# Reading a Binder Against a MaoC-like Dehydratase

Our target is the MaoC-like dehydratase from *Saccharopolyspora erythraea*, possibly shown here as just one domain. Its sequence comes first, then that of the 65-residue minibinder we start from.

Target: MEIDPAVIGRSYPGVAPHPVGAGEIARFADAIGDPHPAYRDAEAARAAGHPAVVAPPTYPIVLCGAALERLMADPELNPGGLAMVHRGQSFDIRRPIRAGDHLQVTPTITGLRVLAGVPALTVTTDISTVDGEPVCTATSSVALIPADAASSDAVGAGSGSA

Starting binder: MSFFKILLRLVSRALFRNSSKRYKVKINFEDLGPKKVTPEDLEFPDDISLEEVKEIVEELKREYA

Predicted starting complex, target first:
């Protein structure tokens, strides 16, 4: 096993709060192919009961992805440059993310195991406003494999093109 | 469109109609992605029925295939 168990409990908070803009929300909605007008138009969002342009419920995956990349850039955790393979994802959403939110995003390594010689991390990401309001808690389970053993798809996680 | 993006879309659509509530969703991949996904791999809030979860899984398989 190439991952030191002492990394369990490490947190990698973002260096600054993330301001959520309506443009980011619309781009994510476009990327997943969801045309719902509440993701783009403030009046449509208000008609659906939201105070501003609202993110699709799975939008936290964008914040998790950036958080995981920050964590994996730590050479004490990943000295070999292993690639991630996504095994599982959970979201505990207290409320939807919306344009105008300022979010502190903090991933913490909450588990490490080795399955059939393959290291696997559990990473729990706290997403809260700068004032401390909890918005979402996400848990990601990822396996770590050598980058050359991963297909080009694994390097570009979530893309079907090679 | 990739499996993951399709999954994110379908999960978001299911959750959006309940977006005024606190909600939890769990997605469990049995190692290798969409070919083995079953309704038991998707855990939604109780007010999303098993039939809706089954439809999400079938739609995911159709769109990814």
């Amino acid at each position: 096993m190439e991952i030191d168990p002492a990394v369990i409990g490490r947190s990698y908070p973002g260096v600054a709060p993330h301001p959520v803009g309506a443009g980011e929300i619309a781009r994510f909605a476009d990327a997943i192919g969801d045309p719902h007008p509440a993701y783009r138009d403030a009046e449509a969002a208000r008609a659906a009961g939201h105070p501003a342009v609202v993110a699709p419920p799975t939008y936290p995956i964008v914040l998790c992805g950036a958080a995981l990349e920050r964590l994996m850039a730590d050479p004490e955790l990943n000295p070999g440059g292993l690639a991630m393979v996504h095994r599982g994802q959970s979201f505990d959403i207290r409320r939807p993310i919306r344009a105008g939110d300022h979010l502190q995003v903090t991933p913490t390594i909450t588990g490490l195991r080795v399955l059939a010689g393959v290291p696997a991390l559990t990473v729990t990401t706290d997403i809260s406003t700068v004032d401390g309001e909890p918005v979402c808690t996400a848990t990601s389970s990822v396996a770590l494999i050598p980058a050359d053993a991963a297909s080009s798809d694994a390097v570009g996680a979530g893309s079907g093109s090679a | 469109m990739s499996f993951f993006k399709i999954l994110l879309r379908l999960v978001s659509r299911a959750l959006f109609r309940n977006s005024s509530k606190r909600y939890k969703v769990k997605i469990n991949f049995e190692d290798l992605g969409p070919k083995k996904v079953t309704p038991e791999d998707l855990e939604f809030p109780d007010d999303i029925s098993l039939e809706e979860v089954k439809e999400i899984v079938e739609e995911l398989k159709r769109e990814y295939a």

What does the target offer at this site? Its helices present greasy residues, among them F28, I32 and I61, with T58 close by. One strand, running through H86, R87, Q89, F91 and I93, has backbone free to pair with. Around these sit prolines such as P57 and charged residues: D34, R87, D92 and R94.

The binder answers with two elements. Its helix 1 lies against the target's helices, and its strand 1 pairs with the target's strand. Structures and outcomes alike are computed, taken from a prediction model's view of the interface, and no experiment has confirmed them.

## Strand 1 and the end of helix 1

Would you keep the V25L mutation or drop it? V25 sits in the binder's strand 1, where its backbone hydrogen-bonds with the target's F91 and its side chain rests on the same residue.

Drop it; predicted binding suffers badly. The model no longer places this candidate on the target with any confidence, so there are no new contacts to read. Leucine is bulkier than valine, and perhaps the extra size is unwelcome here.

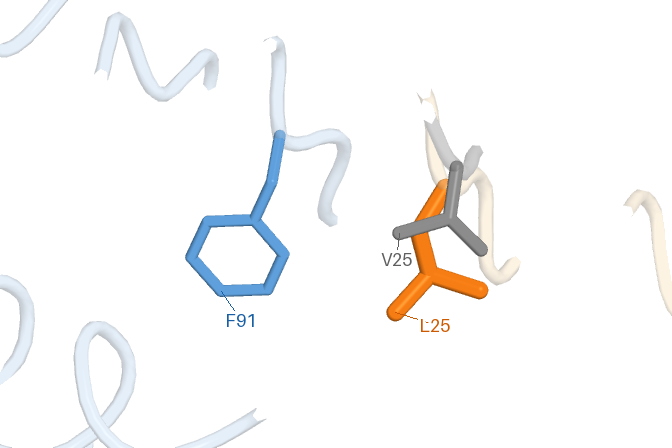
V25L beside the target's F91, with the old side chain gray, the new one orange and the target's residues blue. These views use one predicted model apiece and draw its polar contacts as dashes; the text counts only contacts that most of the models share.

Now three mutations together: F16Y, S19M and Y23L. Are they likely to hurt the interaction? At the end of helix 1, F16 touches the target's H36, Y39 and P57. In the next loop, S19 hydrogen-bonds to H50. In strand 1, Y23 leans on P57 and I93 and pairs with I93 through its backbone.

No, the model expects them to help, and this candidate becomes the current lead. Y16 keeps H36 and Y39, L23 keeps only the backbone pairing, and M19 now reaches the target's H50, V54, P57 and P96. A long, greasy side chain plausibly suits that patch better than serine, though the trio can't be untangled here.

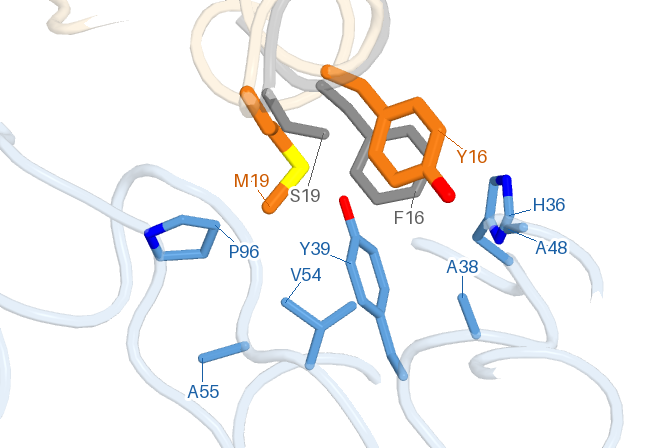
F16Y and S19M near the target's H36, A38, Y39, A48, V54, A55 and P96.

## The F29 loop and its neighbors

Does the set Y16N, K21M and F29S weaken or strengthen the binder's grip? Y16 lies against the target's H36 and Y39, and K21 only grazes I93 and R94. F29, in the loop after strand 1, covers H86, R87, G88 and Q89 and pairs with R87 through its backbone.

It weakens the grip severely, by prediction, and the confident placement is gone. Both N16 and S29 are smaller and lack an aromatic ring, which may leave the surface poorly covered. Which mutation matters most stays open.

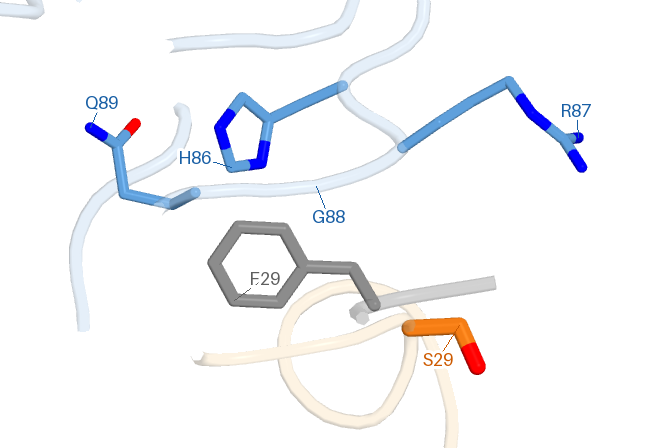
F29S near the target's H86, R87, G88 and Q89.

V25L returns, this time on the current lead. Does it weaken the interaction now? V25 still pairs with the target's F91 and touches it.

Yes, the predicted loss is again large. Yet L25 keeps both the pairing and the contact with F91. Two light contacts vanish elsewhere, F4 with the target's G160 and K5 with A162, but they hardly explain so big a drop. Leucine's extra bulk remains a guess.

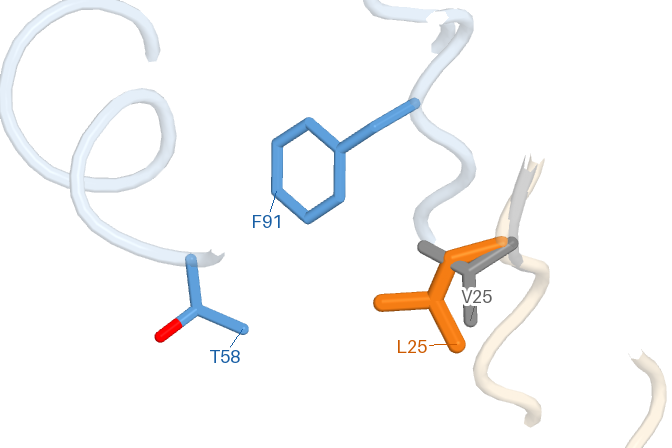
V25L on the current lead, near the target's T58 and F91.

Suppose a colleague expects V11L, Y16L and K24Q together to give a lower predicted affinity than the current lead. Is that true? V11, in helix 1, touches the target's T58; Y16 covers H36 and Y39; K24, in strand 1, lies along D92.

Yes, your colleague is right, as far as the model can tell: the candidate falls far behind, without a trustworthy placement. Y16 gives up its polar ring and K24 its positive charge beside an acid, so either loss could contribute. Nothing here separates them.

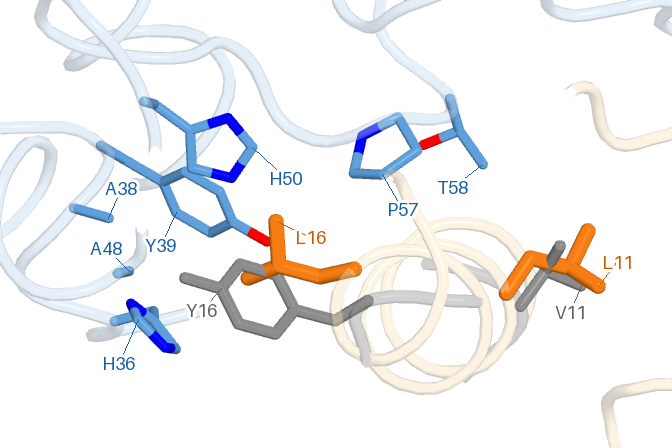
Y16L and V11L near the target's H36, A38, Y39, A48, H50, P57 and T58.

Imagine a version that differs from the current lead only by M19P, L23R and F29I. How would its predicted affinity compare? M19 fills the patch of H50, V54, P57 and P96 on the target, L23 pairs its backbone with I93, and F29 covers H86 through Q89.

Much lower, the model expects, and again no reliable placement survives. Proline is stiff and short where methionine was long and flexible, and isoleucine has no ring to offer at 29. These are reasonable suspects, but they arrive together.

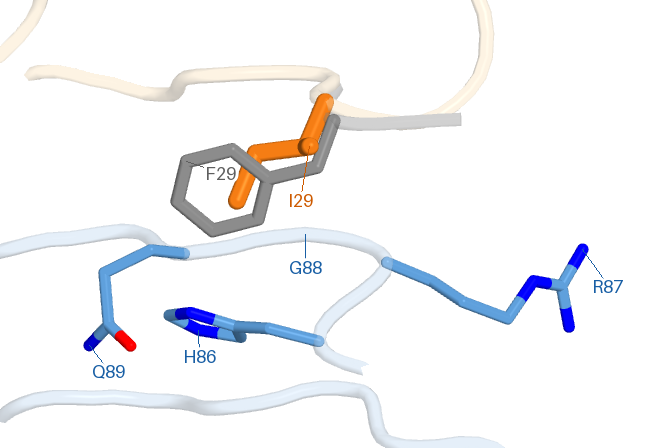
F29I near the target's H86, R87, G88 and Q89.

Let's isolate that loop position. Would you keep F29H, or drop it? The phenylalanine touches the target's H86, R87, G88 and Q89, and its backbone pairs with R87.

Drop it; predicted binding collapses, and the confident placement goes with it. Histidine is still aromatic, so a ring alone seems not to be enough. Its ring is smaller and more polar, which may suit this contact less well.

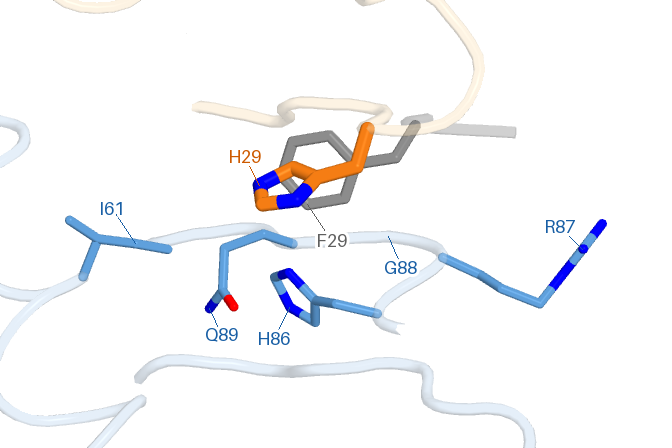
F29H near the target's I61, H86, R87, G88 and Q89.

## The greasy face of helix 1

Is L8E likely to hurt the interaction with the target? L8 sits in helix 1 against F28, I32, T58 and I61, and its backbone also hydrogen-bonds to T58.

Yes, the model expects it to hurt a great deal, and the confident placement is lost. The likely reason is simple: glutamate brings a negative charge into a largely greasy pocket.

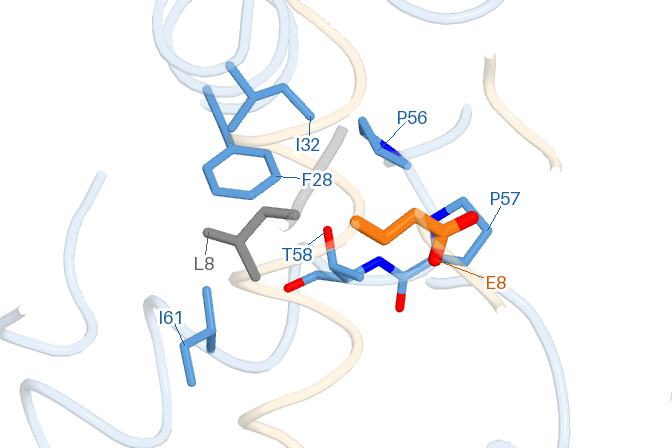
L8E laid onto the earlier design's pose, near the target's F28, I32, P56, P57, T58 and I61.

What of F4V, Y16H and M19L: do they weaken or strengthen the grip? F4, near the start of helix 1, touches the target's I61 and G160. Y16 covers H36 and Y39, and M19 fills the patch around H50, V54, P57 and P96.

They weaken it heavily, in the model's view, with no dependable placement left. V4 is smaller than phenylalanine and H16 smaller than tyrosine, so lost coverage is a fair suspicion. M19L can't be judged from this bundle.

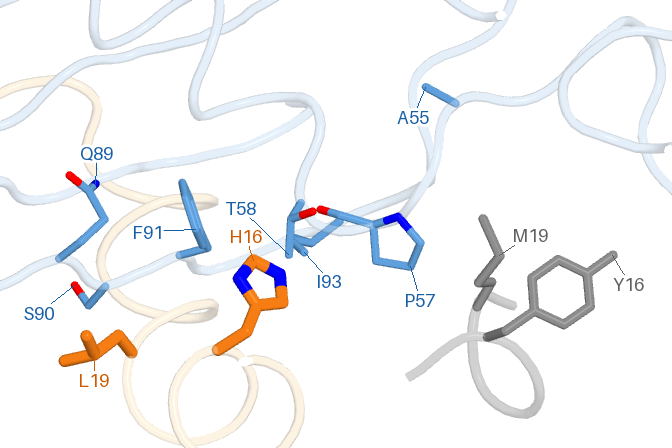
Y16H and M19L laid onto the earlier design's pose, near the target's A55, P57, T58, Q89, S90, F91 and I93.

## Charges and turns around R87 and D92

Does the trio R22E, F29Y and E30R weaken the interaction? R22, in the loop before strand 1, forms a salt bridge with the target's D92 and lies along R94, a like charge. F29 covers H86 through Q89, and E30 forms a salt bridge with R87.

Yes, the predicted weakening is large. Y29 holds most of its contacts and even gains a hydrogen bond to H86. E22, however, touches only R94, and R30 finds no lasting partner. Both charge reversals give up a salt bridge, which probably costs more than Y29 gains.

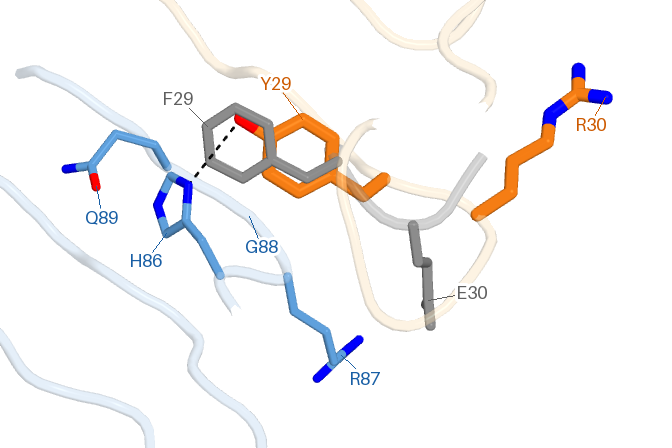
F29Y and E30R near the target's H86, R87, G88 and Q89.

Would that same colleague be right to expect a lower predicted affinity from G33N than from the current lead? This is the binder's own G33, in a loop that has no lasting contact with the target.

No, the predicted binding is stronger, and N33 joins the current lead. But why? N33 touches nothing on the target either, and F4 and K5 even lose their light contacts with G160 and A162. The contacts don't explain the gain.

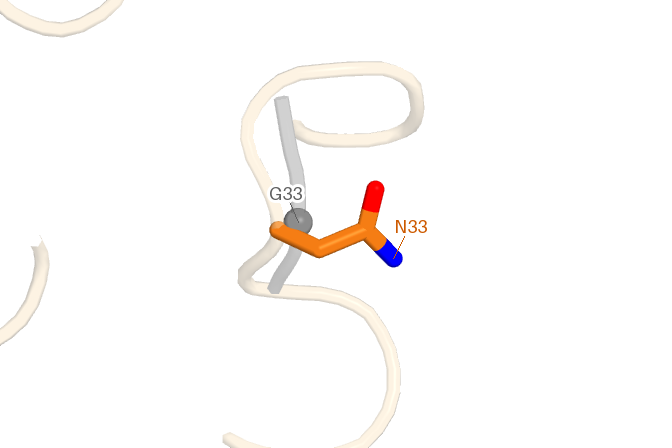
G33N in its loop, where no target residue is close enough to be drawn.

Imagine that only I27L sets a candidate apart from the current lead. How does its predicted affinity compare? I27, in strand 1, pairs its backbone with the target's Q89, and its side chain makes no recorded contact.

Roughly unchanged, by prediction, so the current lead stays as it is. L27 keeps the same pairing. That fits a position where the backbone does the work and one greasy side chain serves about as well as another.

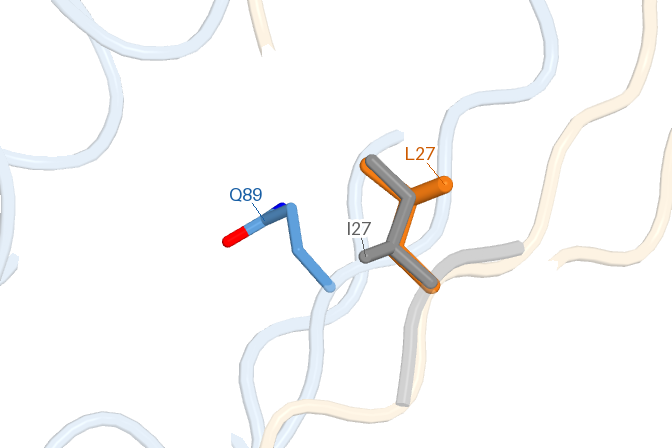
I27L near the target's Q89.

Would you keep E30D, D31E and L60V? E30 touches the target's R87 and forms a salt bridge with it. D31, next door, has no lasting contact, and neither does L60, far off in helix 2.

Keep them; predicted binding improves, and all three join the current lead. D30 retains the salt bridge. E31 now pairs its backbone with H86, and its side chain also hydrogen-bonds to that residue's backbone. L32 reaches V85 and A154, while L8 lets go of F28 and I61. The longer acid at 31 may help, but the credit is shared.

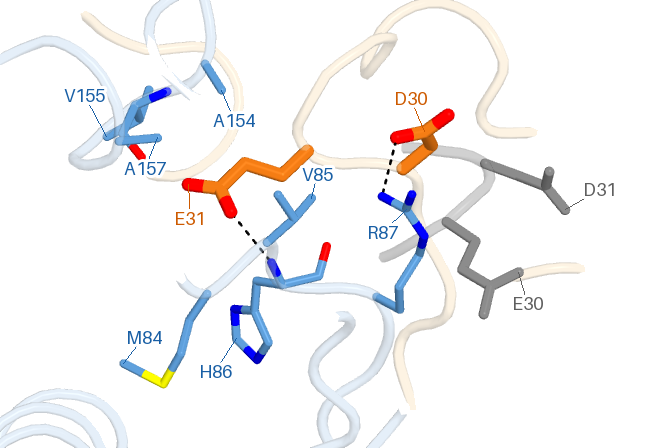
D31E and E30D, with the old binder laid onto the new pose, near the target's M84, V85, H86, R87, A154, V155 and A157.

## The rim, from M19 to K24

Is R22L likely to hurt the interaction? R22 holds the salt bridge with the target's D92 and lies along R94.

Yes, and badly, the model suggests. L22 has no lasting target contact. Elsewhere, Y16 loses a hydrogen bond to H36, and E31 loses both of its bonds to H86. Leucine carries no charge, so it can't replace the salt bridge.

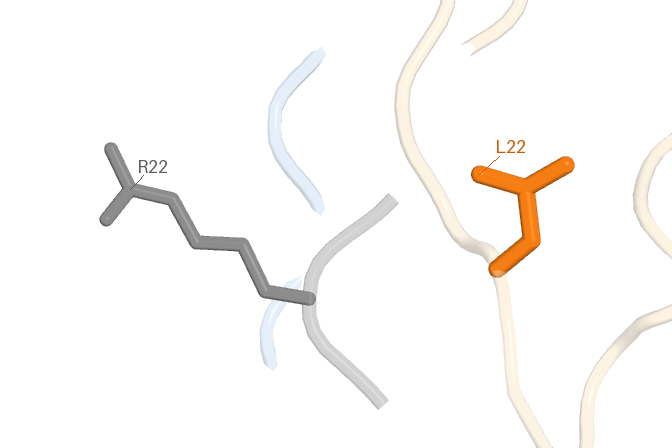
R22L, with the old binder laid onto the new pose, where no target residue is close enough to be drawn.

Does M19S weaken or strengthen the grip? It puts serine back where M19 touches the target's H50, V54, P57 and P96.

It weakens the grip, a plain predicted loss rather than a collapse. S19 merely brushes H50 and P96, probably because it is too short to cover the patch. Y16's hydrogen bond to H36 and L32's contact with A154 go too.

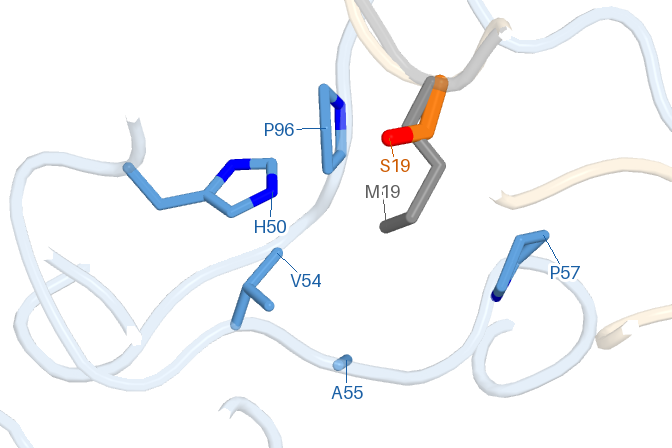
M19S near the target's H50, V54, A55, P57 and P96.

Does the set L15F, L23M and F29K weaken the interaction? L15, in helix 1, touches the target's P57. L23 pairs its backbone with I93, and F29 covers H86 and R87 while pairing with R87.

Yes, by a wide margin in the prediction. F15 still meets P57, and M23 even gains contacts with P57 and I93. K29 keeps its pairing but loses its side-chain hold on R87, a residue of like charge. That may matter, though the bundle can't single it out.

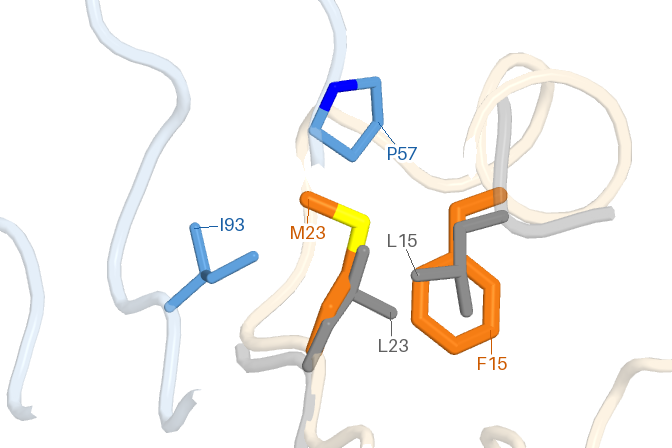
L23M and L15F near the target's P57 and I93.

Is it true that R9F, V25L and E31Q together have a lower predicted affinity than the current lead? R9, in helix 1, touches the target's I32, G33 and D34, and its side chain hydrogen-bonds to the backbone of I32. V25 pairs with F91, and E31 holds H86.

Yes, far lower, the model says. F9 keeps its neighbors but loses the hydrogen bond, Q31 finds no lasting contact, and L25 keeps its old contacts. V25L was costly alone on earlier leads, so it may be enough to explain much of this.

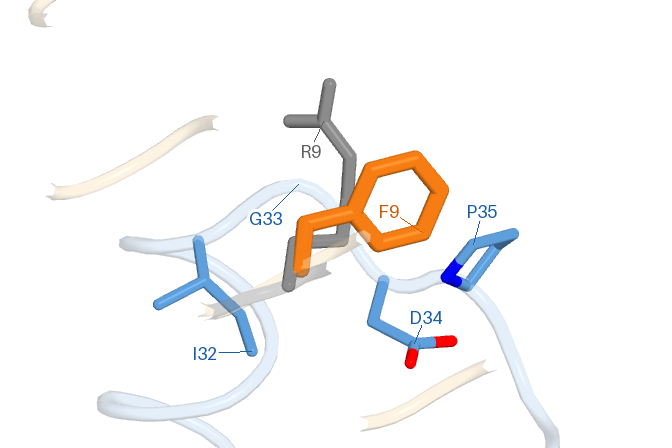
R9F near the target's I32, G33, D34 and P35.

Imagine a version with only K24M. Is its predicted affinity higher or lower? K24 lies along the target's D92.

Lower, by a plain predicted margin. M24 still touches D92, and L8 regains F28, but L32 loses A154. Methionine is uncharged, so it likely gives up a favorable attraction to the acid.

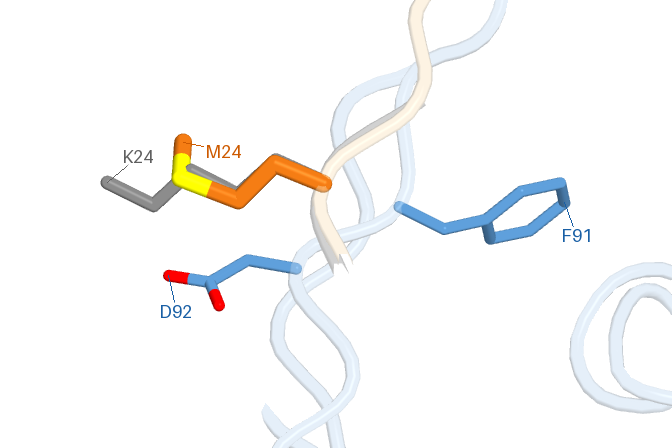
K24M near the target's F91 and D92.

## The whole interface

The current lead is therefore the overall best. It carries F16Y, S19M, Y23L, E30D, D31E, G33N and L60V, and its predicted binding is far better than that of the start.

Final binder: MSFFKILLRLVSRALYRNMSKRLKVKINFDELNPKKVTPEDLEFPDDISLEEVKEIVEEVKREYA

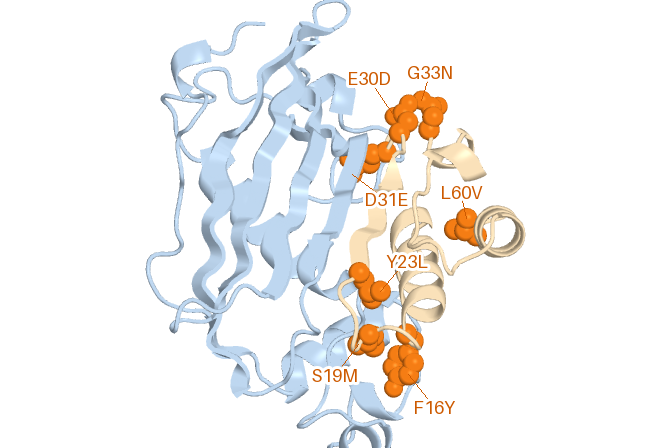
The whole final complex, target pale blue and binder pale orange, with the side chains that differ from the start as orange spheres.

So what does this target want from a binder? On helix 1, the predictions favor a greasy residue at L8, against the target's I32 and T58, and no acid there. At Y16 they favor tyrosine over the asparagine, leucine and histidine tried, though each came in a bundle. At 19 they favor a long, flexible methionine over serine; leucine and proline were never tested alone.

Along strand 1, backbone pairing carries much of the contact. Valine is favored at 25, where leucine is predicted to fail even alone, while 27 accepts isoleucine or leucine. Positive charge is favored at R22 and K24, facing the target's D92.

In the following loop, phenylalanine is favored at 29. By prediction, histidine fails alone, and serine, isoleucine, tyrosine and lysine all fail in company. Acids at 30 and 31 suit the target's R87 and H86, though their gain came as a set. Asparagine at 33 is favored too, for reasons the contacts don't show.